# Mutational analysis of a minibinder against a DUF5675 protein

The target is a bacterial DUF5675 domain-containing protein.

Target sequence: MKIIVDRFISDSESTISHISVDQRFVCFGLEDEFRAIKVLKETRIPAGTYKVALRTRGKHHQQYIERFKDIQHEGMLEVLEVPGFTDILIHCGNTHTDTEGCLLVGTSAHTDPENMSVSSSSIAYRKLYPLVVGAAKNGSLSITLEDNDR

Starting binder sequence: DEEDEEEAEMLEMTLEDSKEDVKDLGEYKELLLEANFTKEDVEIVRKALISVKERAKKIISKDPKRYKRHIKRAKQIIKKVEKILEEIEKQ

Structure prediction before any mutation:
Amino acid sequence: MKIIVDRFISDSESTISHISVDQRFVCFGLEDEFRAIKVLKETRIPAGTYKVALRTRGKHHQQYIERFKDIQHEGMLEVLEVPGFTDILIHCGNTHTDTEGCLLVGTSAHTDPENMSVSSSSIAYRKLYPLVVGAAKNGSLSITLEDNDR
Amino acid sequence: DEEDEEEAEMLEMTLEDSKEDVKDLGEYKELLLEANFTKEDVEIVRKALISVKERAKKIISKDPKRYKRHIKRAKQIIKKVEKILEEIEKQ
């Protein structure tokens, strides 16, 4: 199973993407901007393909167990083996100030330059997570990020 | 004490998460009404609203002498959830 993150627009602070699972559109994504030199928690991860697995340690999963009990939250979706990056999760949030280097999801996107955001992040998470959690558990989930914004 | 502060922090976080979820679910429900519902989308919204309601009910069962404001906020959340669920059932 493959998540495709098609980065199609970016500005000085944010990157907006289309997110699809096995060639079907699911939601929008939001990440930090591209930087040639990594700035901690302000840099999007390099384009490429990475494994995605479940992570049960940390505060995000503990909060999400209750918040997302309706979709049987079993662990955060963690993007593994990213060169120079750790703790890259897919989680809820609306703007680059919420990312901390992670991938946010939303049902819609606002793409005005220097004021970009995604909306209804918890709904997008409820659409995406059940589609991919099985593959994440059995080691067959990957994410491919493509730079189509530059 | 530390245990009491930790419980109050957890209740606050649950209430803020629930408030955000109710706002998102209400707005998404409006979009679904305009675009003709799919059974799958309606079920996502219904399950989420029920989950929010159950979390709010747990807060209502707390000590009213201690958590009066949290209980009041939880009751407001339940009223909003029930209104959205009723509107979905009428469609």

All structures and binding effects described here are computed predictions, not measurements.

(1) The first mutant has aspartate in place of Glu20 and histidine in place of Arg55. Glu20, in helix 1, forms a salt bridge with target Arg67; Arg55, in helix 2, lies against target Glu66 and Arg67 and hydrogen-bonds to their backbones. Bearing these mutations, the binder is predicted to bind less strongly, so the starting design remains the current lead. Asp20 scarcely reaches Arg67, and His55 keeps only the bond to Glu66. Both side chains are probably too short.

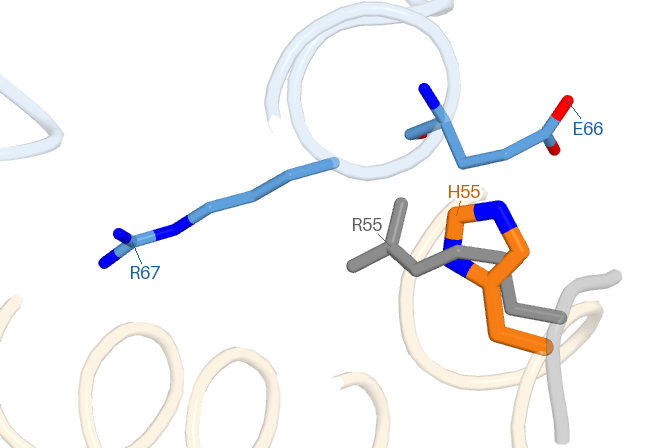
Histidine in place of Arg55 near target Glu66 and Arg67, with the old side chain gray, the new one orange and target residues blue. In every panel, a dashed line is a polar contact in that particular model; the text goes by what most predictions agree on, which may be fewer bonds.

(2) Methionine in place of Leu25, glycine in place of Ala48 and glutamine in place of His70 span three helices. Leu25 contacts target Ile123, Ala48 contacts target Arg126, and the binder's His70 has no lasting partner. Grafting these onto the current lead improves its predicted grip, and all three are retained. Met25 reaches both Ile123 and Arg126, Gly48 only grazes the target, and binder Asp41 gains a salt bridge with target Lys127. Flexible methionine beside a smaller residue 48 may fit better, although no mutation is isolated.

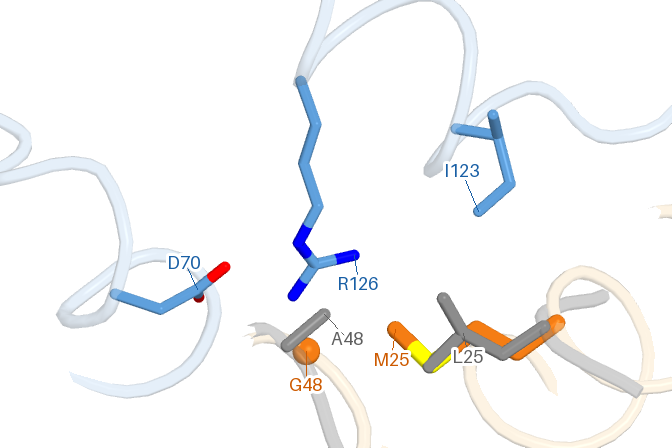
Methionine in place of Leu25 and glycine in place of Ala48, with target Asp70, Ile123 and Arg126.

(3) Serine in place of Glu20 accompanies leucine in place of Ser51, a helix 2 residue resting on target Asp70. In predicted binding, the advantage goes to the current lead. Leu51 adds contact with target Lys69, but Ser20 lacks glutamate's salt bridge to target Arg67, and binder Asp21 loses its bridge to target Arg126. The lost charge pairs may outweigh the extra packing.

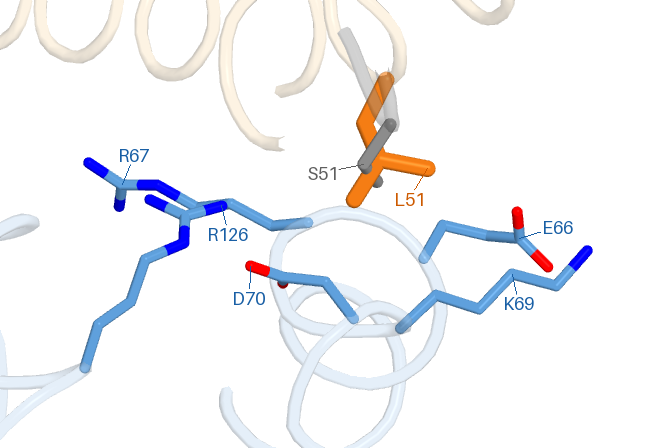
Leucine in place of Ser51, with target Glu66, Arg67, Lys69, Asp70 and Arg126.

(4) This mutant has methionine in place of Leu33, which makes no stable target contact from helix 1, and leucine in place of Val45, which brushes target Ile123 from helix 2. It is predicted to bind more strongly and becomes the current lead. Neither new residue adds a contact. Binder Glu27 gains a hydrogen bond to target Ser120, while Met25's packing and Asp41's salt bridge lapse. These contacts do not readily explain the gain.

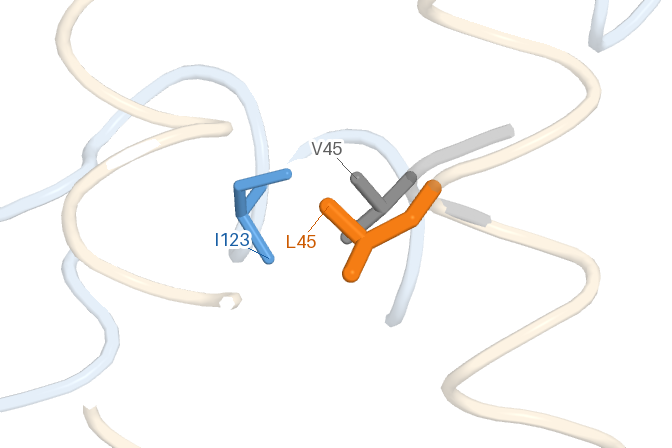
Leucine in place of Val45, with target Ile123.

(5) Glutamine in place of Asp17, a helix 1 salt-bridge partner of target Arg67, is paired with aspartate in place of Arg55, which holds target Glu66 and Arg67. Grafting them onto the current lead loosens its modelled grip. Gln17 still touches Arg67 but is uncharged, and Asp55 trades arginine's contacts for a salt bridge with target Lys69. The new pair apparently fails to compensate.

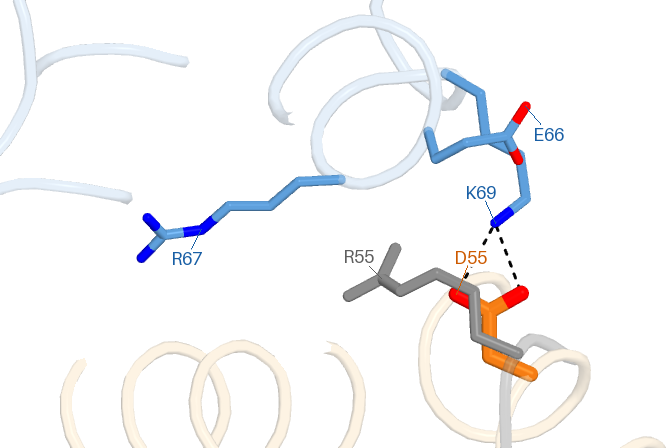
Aspartate in place of Arg55, with target Glu66, Arg67 and Lys69.

(6) The mutations are asparagine in place of Asp21, tryptophan in place of Met25 and leucine in place of Arg55. From helix 1, Asp21 links target Arg67, Ser122 and Arg126, and Met25 skims target Ile123 and Arg126; Arg55 makes its usual backbone bonds. Predicted binding favors the current lead by a wide margin. The mutant cannot be placed reliably, so its contacts are unknown. Lost charge, lost hydrogen bonds and tryptophan's bulk could each contribute.

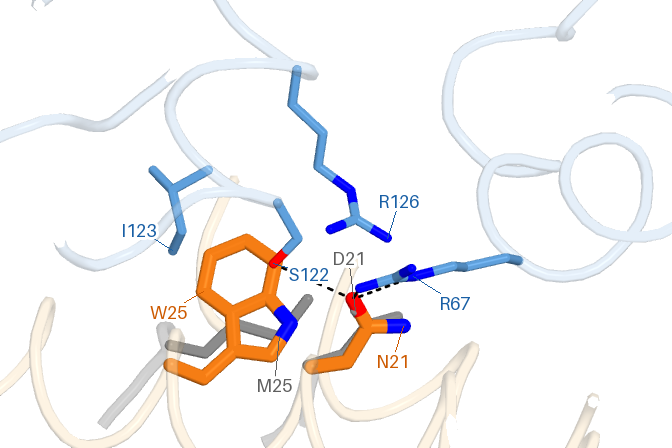
Asparagine in place of Asp21 and tryptophan in place of Met25, with target Arg67, Ser122, Ile123 and Arg126.

(7) Helix 1 receives glutamate in place of Asp24 and asparagine in place of Tyr28. Asp24 sits against target Ser120 and hydrogen-bonds to Ser121 and Ser122; Tyr28 covers target Thr107 and Ile123 and bonds to Lys127. With these mutations, the binder is expected to bind far less strongly, and no dependable complex emerges. Aspartate's length may suit the start of this target helix, while asparagine offers no aromatic surface.

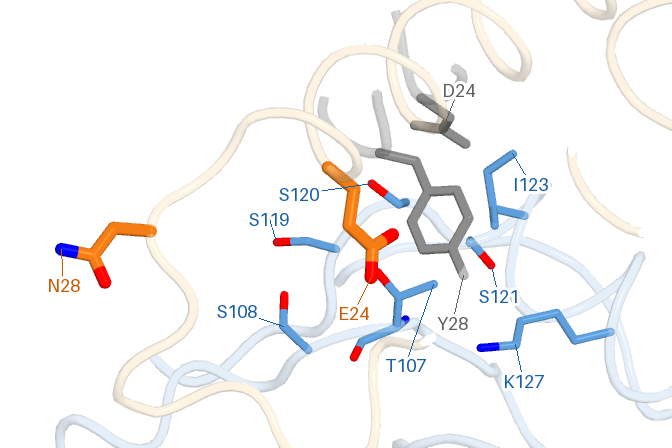
Glutamate in place of Asp24 and asparagine in place of Tyr28, overlaid on the earlier pose, with target Thr107, Ser120, Ser121, Ile123 and Lys127.

(8) Asparagine in place of Glu27 alters a helix 1 hydrogen-bond partner of target Ser120, and alanine in place of Gly48 restores a methyl group near target Asp70 and Arg126. Grafting them on leaves the predicted grip about the same, and neither is kept. The Ser120 bond and binder Tyr28's contacts disappear, while Ala48 meets Arg126, binder Asp24 and Met25 meet target Ile123, and binder Leu31 meets target Thr107. Gains and losses may cancel.

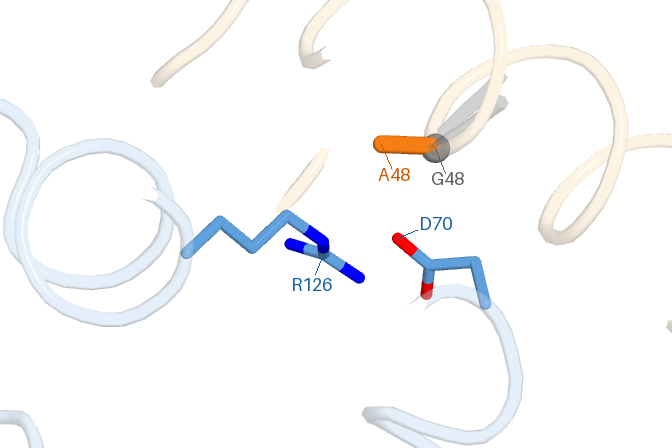
Alanine in place of Gly48, with target Asp70 and Arg126.

(9) Tyrosine in place of Met10 and leucine in place of Thr14 change helix 1 positions without persistent target contacts. The predicted advantage goes to the mutant, which becomes the current lead. Leu14 rests against target Glu66, Tyr10 just reaches it, and binder Asp17 now contacts and hydrogen-bonds to target Gln63. Leucine may extend the interface by covering glutamate's nonpolar stem, although its effect is not separated from tyrosine's.

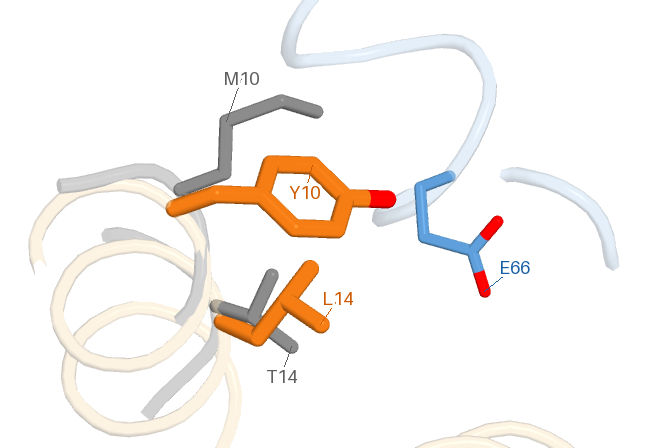
Leucine in place of Thr14 and tyrosine in place of Met10, with target Glu66.

(10) Glutamine in place of Met25, near target Ile123 and Arg126, joins histidine in place of Arg55, which lies across target Glu66 and Arg67. Bearing both, the binder is predicted to bind far less strongly and has no well-defined placement. Histidine's short reach, seen in mutant 1, may be compounded by a polar amide near Ile123.

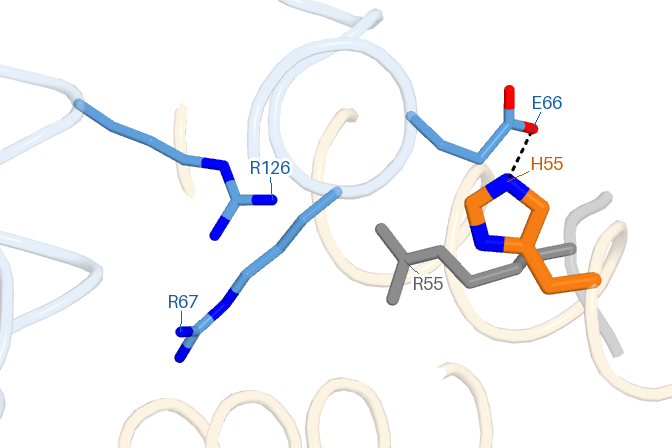
Histidine in place of Arg55, with target Glu66, Arg67 and Arg126.

(11) Asparagine in place of Glu27, the partner of target Ser120, now comes with glycine in place of Asn36, a loop residue without stable target contact. Grafting these on greatly loosens the computed grip. The binder shifts: its Gly36 backbone and Asp41 engage target Lys127, and its Phe37 meets target Ile123, but Asn27 disengages and its Asp21, Asp24 and Tyr28 lose some interactions. Since mutant 8 tolerates Asn27, a more flexible loop may be involved, though the backgrounds differ.

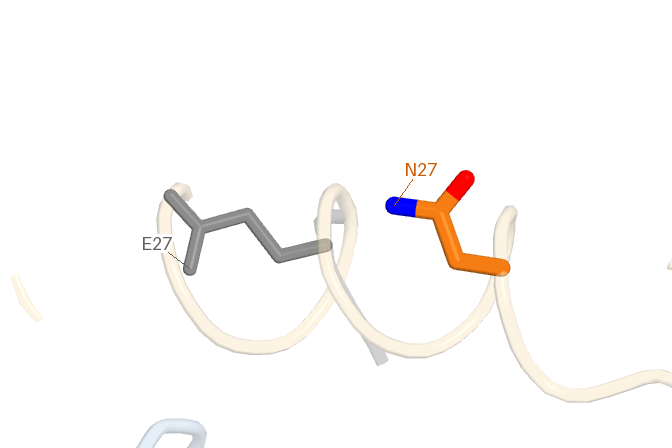
Asparagine in place of Glu27, with the old binder laid onto the new pose and no target residue close enough to draw.

(12) This mutant has leucine in place of Met13, which contacts target Gln63 from helix 1, and leucine in place of Gly48, which lies near target Asp70 and Arg126. The current lead has a large predicted advantage. Leu13 preserves the Gln63 contact and Leu48 presses against Arg126, but binder Arg55 loses its bond to the target Arg67 backbone. Bulk at position 48 may hold helix 2 away, although the contact changes seem modest for such a drop.

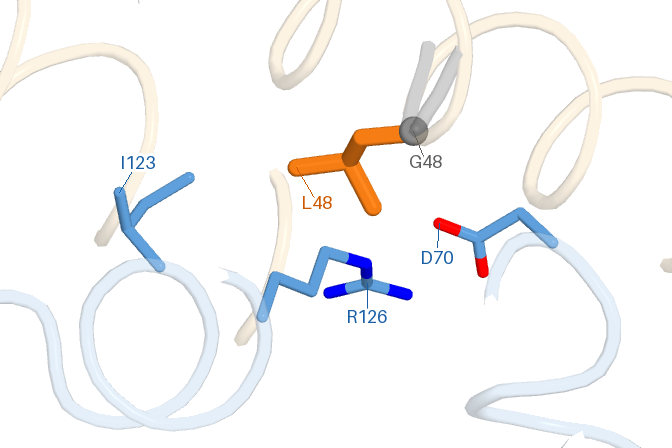
Leucine in place of Gly48, with target Asp70, Ile123 and Arg126.

(13) Methionine in place of Glu7 and serine in place of Glu16, in helix 1, accompany glutamate in place of Arg73, in helix 3. None of the old residues consistently touches the target. The mutant is predicted to bind with roughly unchanged strength and is not retained. The new residues also stay clear, which probably explains the tolerance; binder Tyr10 gains a hydrogen bond to target Glu66 as Tyr28 loses its bond to target Lys127.

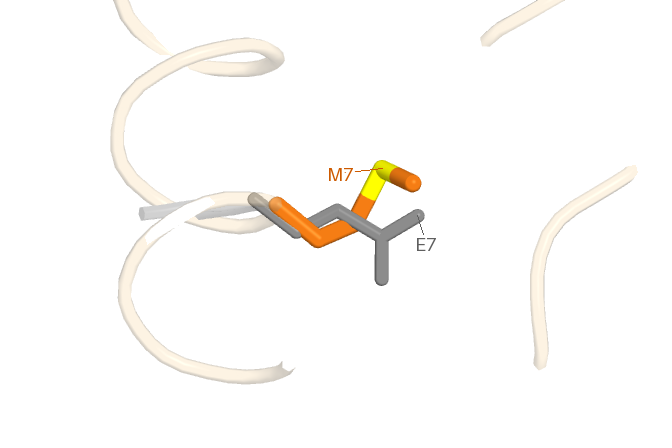
Methionine in place of Glu7, with no target residue within drawing range.

(14) Helix 1 takes valine in place of Ala8, serine in place of Glu20 and asparagine in place of Asp24. Ala8 lies outside the interface, Glu20 pairs with target Arg67, and Asp24 bonds to target Ser120, Ser121 and Ser122. Grafting these on sharply weakens the predicted grip and leaves the binding geometry uncertain. Removing two interface carboxylates is a plausible cause.

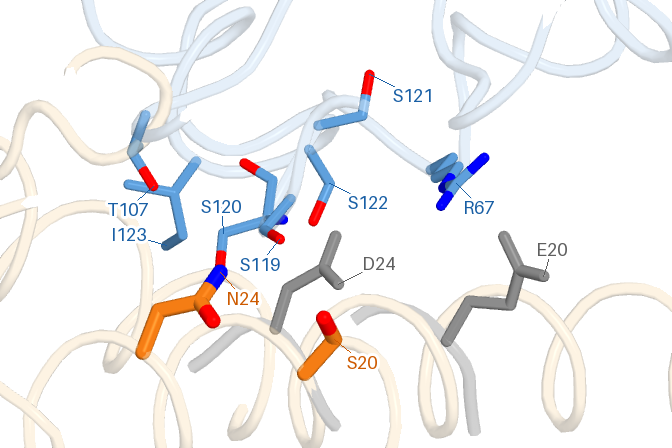
Asparagine in place of Asp24 and serine in place of Glu20, overlaid on the earlier pose, with target Arg67, Thr107 and Ser119 through Ile123.

(15) Serine in place of Glu16, in helix 1, and glycine in place of Ala56, in helix 2, affect residues with no regular target partner. Predicted binding is about tied, and the current lead stands. Neither new residue engages the target. Binder Tyr28 again loses its hydrogen bond to target Lys127, suggesting that this bond is dispensable.

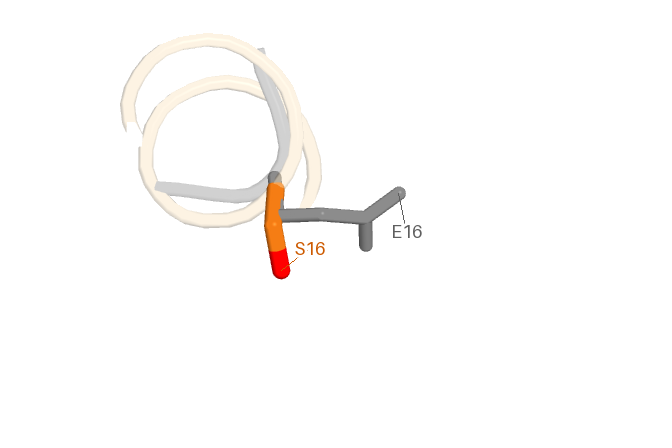
Serine in place of Glu16, with no target residue near enough to show.

The best design overall is mutant 9, which carries Tyr10, Leu14, Met25, Met33, Leu45, Gly48 and Gln70. It is predicted to bind far better than the starting design, with a confidently modelled interface.

Final binder sequence: DEEDEEEAEYLEMLLEDSKEDVKDMGEYKELLMEANFTKEDVEILRKGLISVKERAKKIISKDPKRYKRQIKRAKQIIKKVEKILEEIEKQ

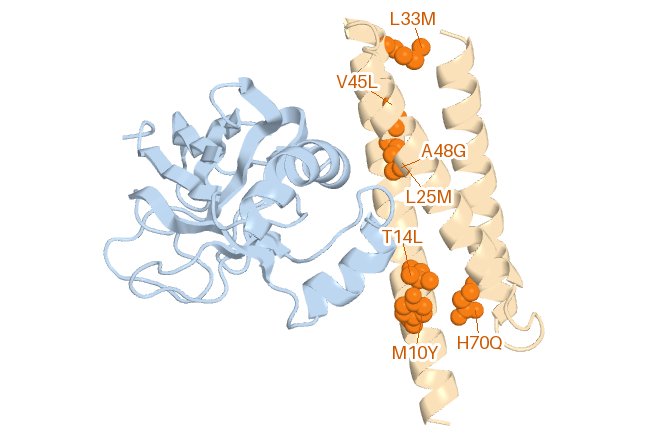
The final complex, with the target pale blue, the binder pale orange and side chains that differ from the start as orange spheres.

The predictions favor an acidic face on helix 1. Asp17, Glu20 and Asp21 surround target Arg67, Asp21 also reaches target Arg126, and Asp24 bonds to target Ser120 through Ser122. Packing flanks this polar center: Met13 and Leu14 meet target Gln63 and Glu66, and aromatic Tyr28 covers target Thr107 and Ile123. On helix 2, they favor a long hydrogen-bond donor, Arg55, against the target Arg67 backbone, and glycine or alanine at position 48.

They disfavor shortening or neutralizing the acids facing target Arg67, replacing Asp24 or Arg55, adding bulk at position 48 and possibly placing glycine at position 36. Because every mutant combines mutations, these single-position preferences remain inferences.